User: The target is conopressin-conophysin from Conus bayani: DVDDGLGVRPCMFCSFGQCVGPHICCGAGGCEIGTLEASTCHEENENPIPCHVFGDRCLLKHPGNVHGNCVSPGVCCTDDTCSMHVGCL

The starting antibody Fv is: VH: QVQLVQSGAEVKKPGSSVKVSCKASGGIFPFLVVHWVRQAPGQGLEWIGRILPLIGDTNYNQKFKGRATITADKSTSTAYMELSSLRSEDTAVYYCARESALARHLLAYWGQGTLVTVSS VL: QIQLTQSPSSLSASVGDRVTITCSASSSVYGLYWYQQKPGKAPKAWIYYASNLQSGVPSRFSGSGSGTDYTLTISSLQPEDFATYYCQQAYSRPYTFGGGTKVEIK

Where does it sit on the target?

Expert: Heavy CDR-H3 reaches from D79 to C19 and N45, heavy CDR-H1 covers P22, H23 and I33, and the light chain meets E46 and P48 through P50. Antibody residues are marked heavy or light, the rest are the target's, and numbering is sequential along each chain. All structures and binding outcomes here are computed predictions, not measurements.

User: Heavy A101, in CDR-H3, makes a backbone hydrogen bond to D79. What does heavy A101L do?

Expert: This mutant is predicted to bind far better and becomes the current lead. Leucine keeps the backbone bond and lies against V20, I24 and D79, probably filling a largely hydrophobic space that alanine leaves empty.

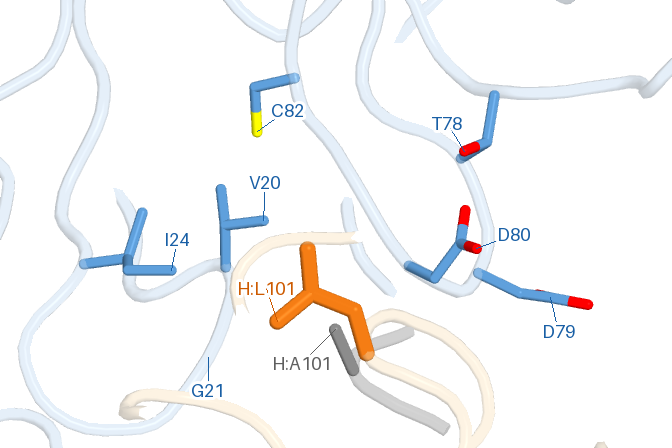
Heavy A101L with V20, I24 and D79, showing the old side chain in gray, the new in orange and target residues in blue. Throughout, dashed lines are the polar contacts of just the one model drawn; the text follows the consensus of the predictions, so the two can differ.

User: Its neighbor, heavy L102, rests against V53, N69, C77 and T78. What about heavy L102S?

Expert: Predicted affinity is far lower than the current lead's. Serine hydrogen-bonds to D79, which apparently cannot make up for leucine's lost packing.

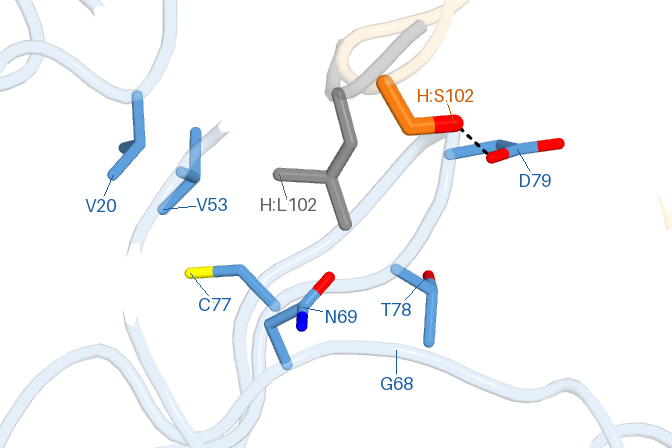
Heavy L102S with V53, N69, C77, T78 and D79.

User: Heavy F31S replaces a CDR-H1 ring touching H23, I24, I33 and G34. How does it fare?

Expert: It probably scores below the current lead, which stays. Serine retains only the I24 contact and seems too small to cover this patch.

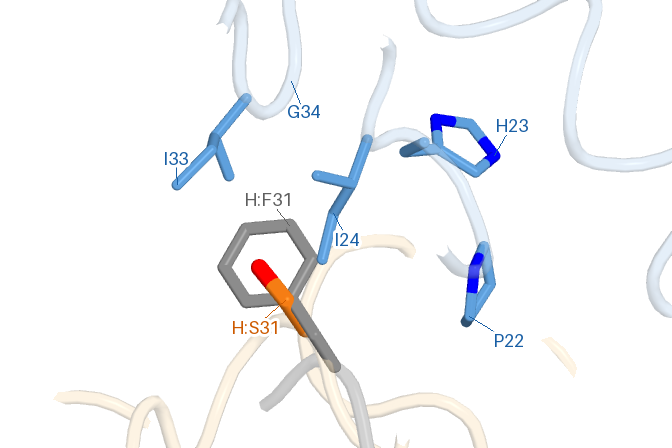
Heavy F31S with H23, I24, I33 and G34.

User: Light Y30, in CDR-L1, leans on I49. What happens with light Y30W?

Expert: Predicted affinity is about the same, so tyrosine stays. Tryptophan also meets I49, and its larger ring appears to add nothing useful.

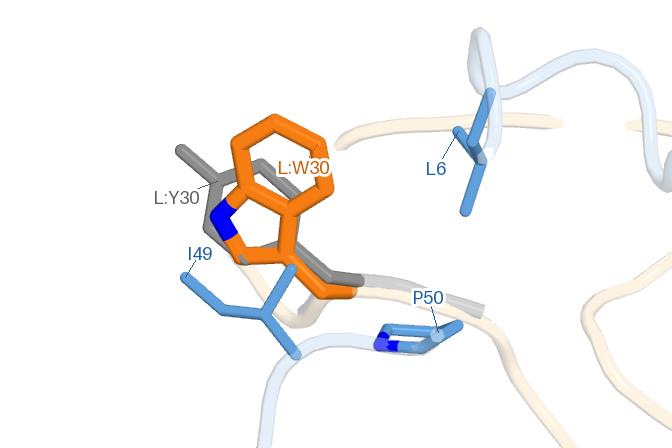
Light Y30W with L6, I49 and P50.

User: Light Y49, in CDR-L2, touches P50 and hydrogen-bonds to the C51 backbone. And light Y49I?

Expert: That mutant is predicted to bind far worse. Isoleucine contacts V8 and P50, but its side chain cannot hydrogen-bond. Losing the hydroxyl and the ring that positions it is the likely cost.

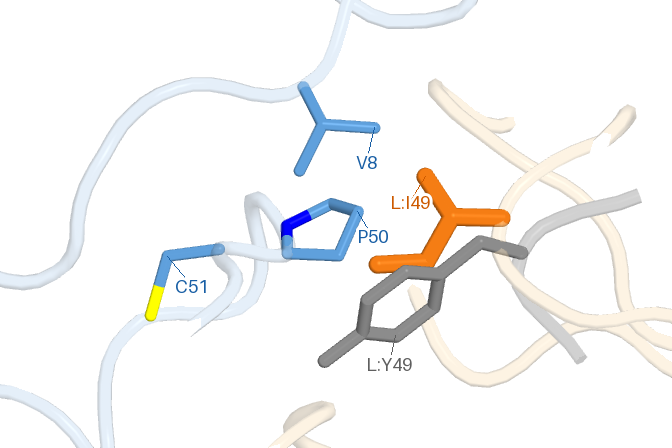
Light Y49I with V8, P50 and C51.

User: Heavy G27, in CDR-H1, only grazes D80 and T81. What does heavy G27H give?

Expert: The substitution is predicted to be harmful, with some doubt, and is not kept. Histidine finds no lasting partner, while heavy I28 loses its backbone bond to D80. Glycine may allow a loop shape that histidine disturbs.

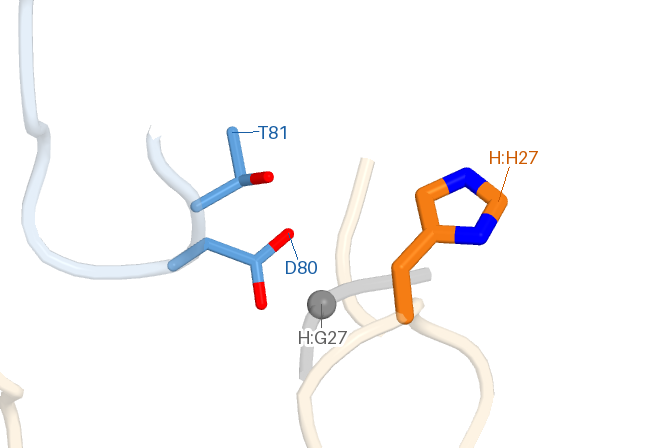
Heavy G27H with D80 and T81.

User: In the same loop, heavy V33 brushes N45. How about heavy V33Y?

Expert: It scores above the current lead, so heavy V33Y+A101L takes over. Tyrosine sits against H42 and hydrogen-bonds to H42 and E46. Its length and hydroxyl plausibly suit this polar helix, which valine hardly reaches.

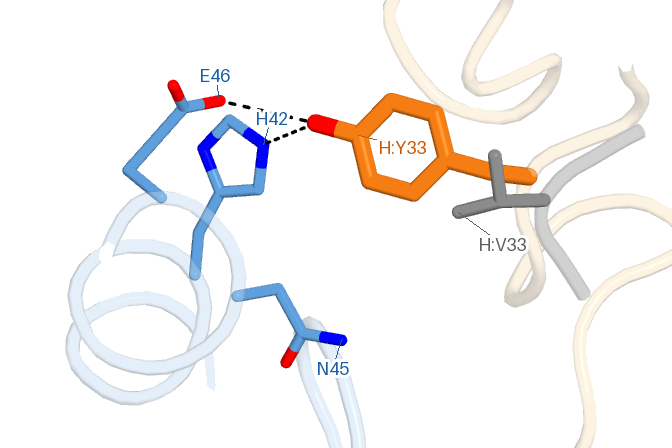
Heavy V33Y with H42, N45 and E46.

User: Back at light Y30, beside I49, what does light Y30Q do?

Expert: It is predicted to be harmless but offers no gain, so it is left out. Glutamine still touches I49, suggesting that this contact needs no aromatic ring.

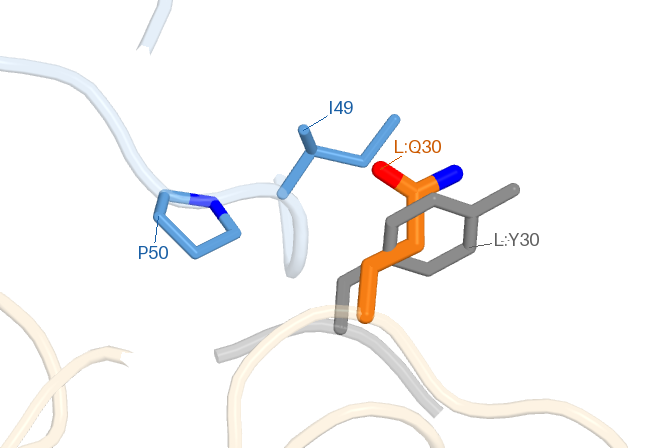
Light Y30Q with I49 and P50.

User: Heavy S100, in CDR-H3, touches D79 and hydrogen-bonds to it. What about heavy S100H?

Expert: This mutant is predicted to bind worse than the current lead. Histidine stays against D79 without the hydrogen bond, and heavy R98 loses its bonds to the D79 and D80 backbone. A small hydroxyl side chain probably fits this spot more easily.

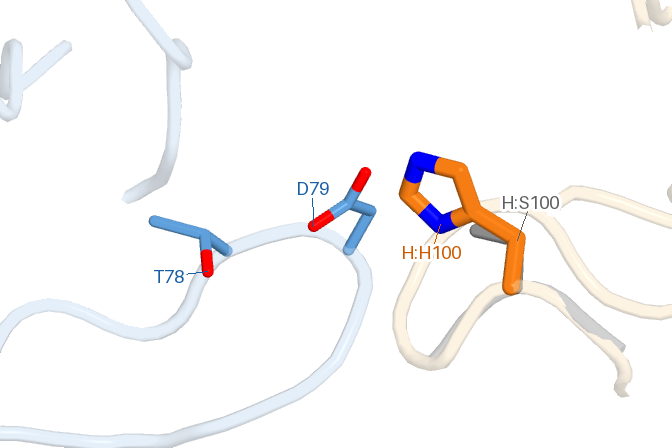
Heavy S100H with T78 and D79.

User: Light R93, in CDR-L3, forms a salt bridge with E46. How does light R93Y compare?

Expert: It scores about level with the current lead, which stays. Tyrosine makes no persistent target contact, and E46 also loses its links to heavy Y33 and heavy R50. Gains elsewhere, including a backbone bond between heavy I28 and D80, may compensate, but the contacts do not clearly explain the tie.

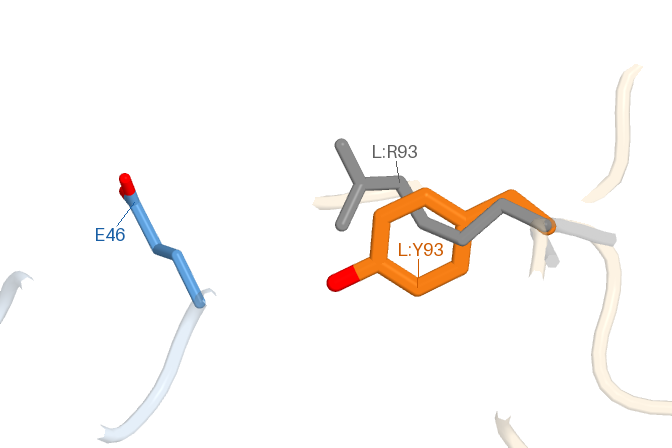
Light R93Y with E46.

User: Heavy I28, in CDR-H1, makes only glancing contact with I24, D80 and T81. What does heavy I28Q do?

Expert: Predicted affinity is lower. Glutamine touches and hydrogen-bonds to T81, while heavy Y33 loses its bond to H42. The new bond may not repay the cost of stripping water from the amide.

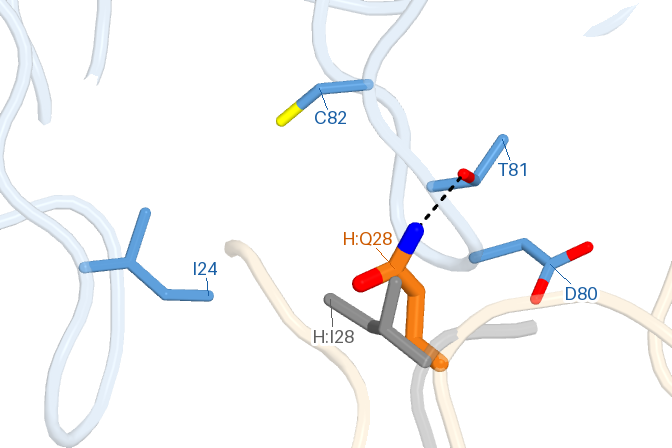
Heavy I28Q with I24, D80 and T81.

User: Light S55, in CDR-L2, just reaches N65. And light S55L?

Expert: The substitution is predicted to be harmful. Leucine only skims V66, so it may add hydrophobic surface with little to bury it against. Heavy V2 and heavy R98 also lose hydrogen bonds to D80, though the cause is unclear.

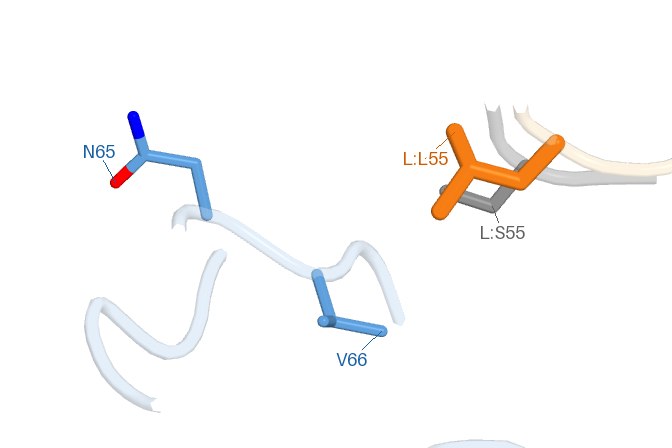
Light S55L with N65 and V66.

User: Heavy R104, in CDR-H3, lies against C11, E44, N45 and C51, hydrogen-bonding to N45 and the C19 and V20 backbone. What happens with heavy R104H?

Expert: It scores far below the current lead. Histidine touches E44 and bonds to the N47 backbone, but arginine's hydrogen bonds are gone. It probably lacks the reach and the array of donors needed to replace them.

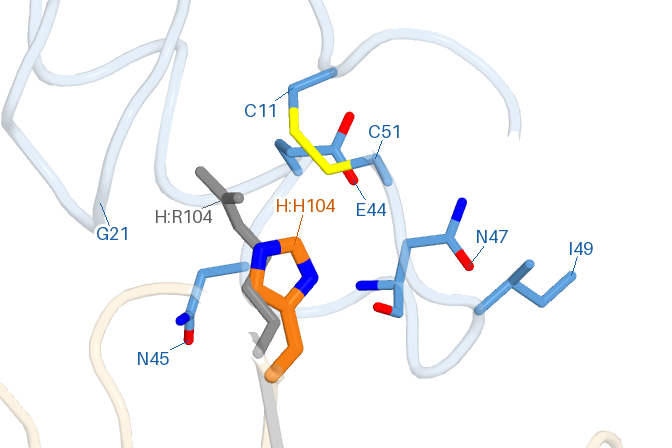
Heavy R104H with C11, E44, N45, N47 and C51.

User: Returning to heavy I28 and its faint contacts with I24, D80 and T81, what about heavy I28M?

Expert: This mutant is predicted to bind slightly better and becomes the current lead. Methionine settles against T81. Since glutamine reaches T81 too, the small gain may come from combining flexible reach with a nonpolar side chain.

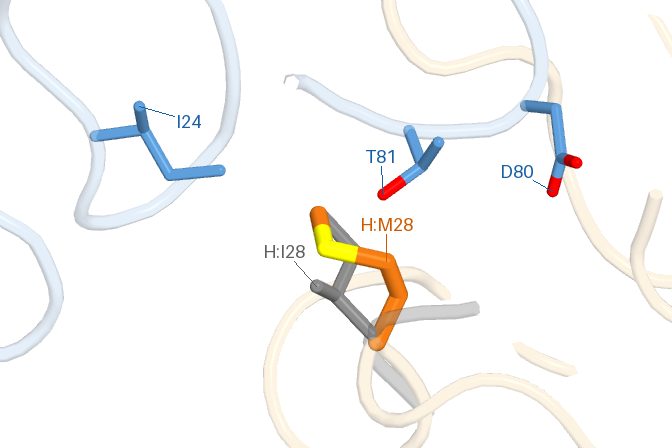
Heavy I28M with I24, D80 and T81.

User: Which design is best overall?

Expert: Heavy I28M+V33Y+A101L, which is predicted to bind far better than the start: VH: QVQLVQSGAEVKKPGSSVKVSCKASGGMFPFLYVHWVRQAPGQGLEWIGRILPLIGDTNYNQKFKGRATITADKSTSTAYMELSSLRSEDTAVYYCARESLLARHLLAYWGQGTLVTVSS VL: QIQLTQSPSSLSASVGDRVTITCSASSSVYGLYWYQQKPGKAPKAWIYYASNLQSGVPSRFSGSGSGTDYTLTISSLQPEDFATYYCQQAYSRPYTFGGGTKVEIK

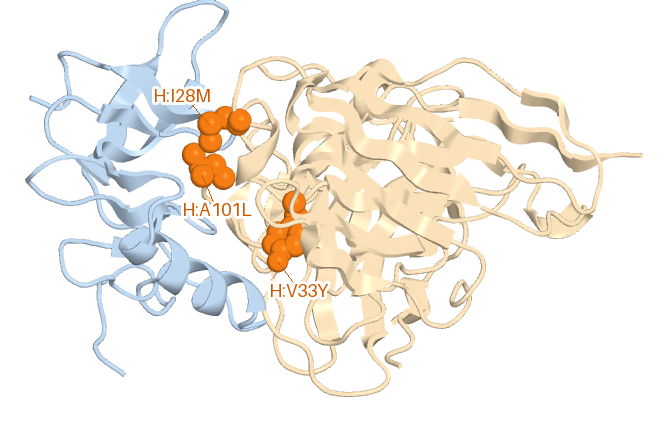
The whole final complex, with the target pale blue, the binder pale orange and the heavy I28M+V33Y+A101L side chains as orange spheres.

User: What does this target want from a binder?

Expert: The predictions favor an interface centered on heavy CDR-H3: leucine at heavy 101 against V20, leucine at heavy 102 against V53 and C77, arginine at heavy 104 to reach the C19 and V20 backbone, and a small serine at heavy 100 beside D79. Around that core they favor hydrogen-bonding tyrosines at light 49 and heavy 33, facing C51 and H42 respectively. Methionine is slightly preferred at heavy 28, and heavy F31 and heavy G27 are probably worth keeping. Light 30 and light 93 tolerate the substitutions tried.

They disfavor trading hydrophobic packing for a polar group at heavy 102, an amide at heavy 28, histidine at heavy 100 or heavy 104, isoleucine at light 49 and leucine at light 55. A new hydrogen bond alone is a poor guide, since several mutants gain one and still have lower predicted affinity.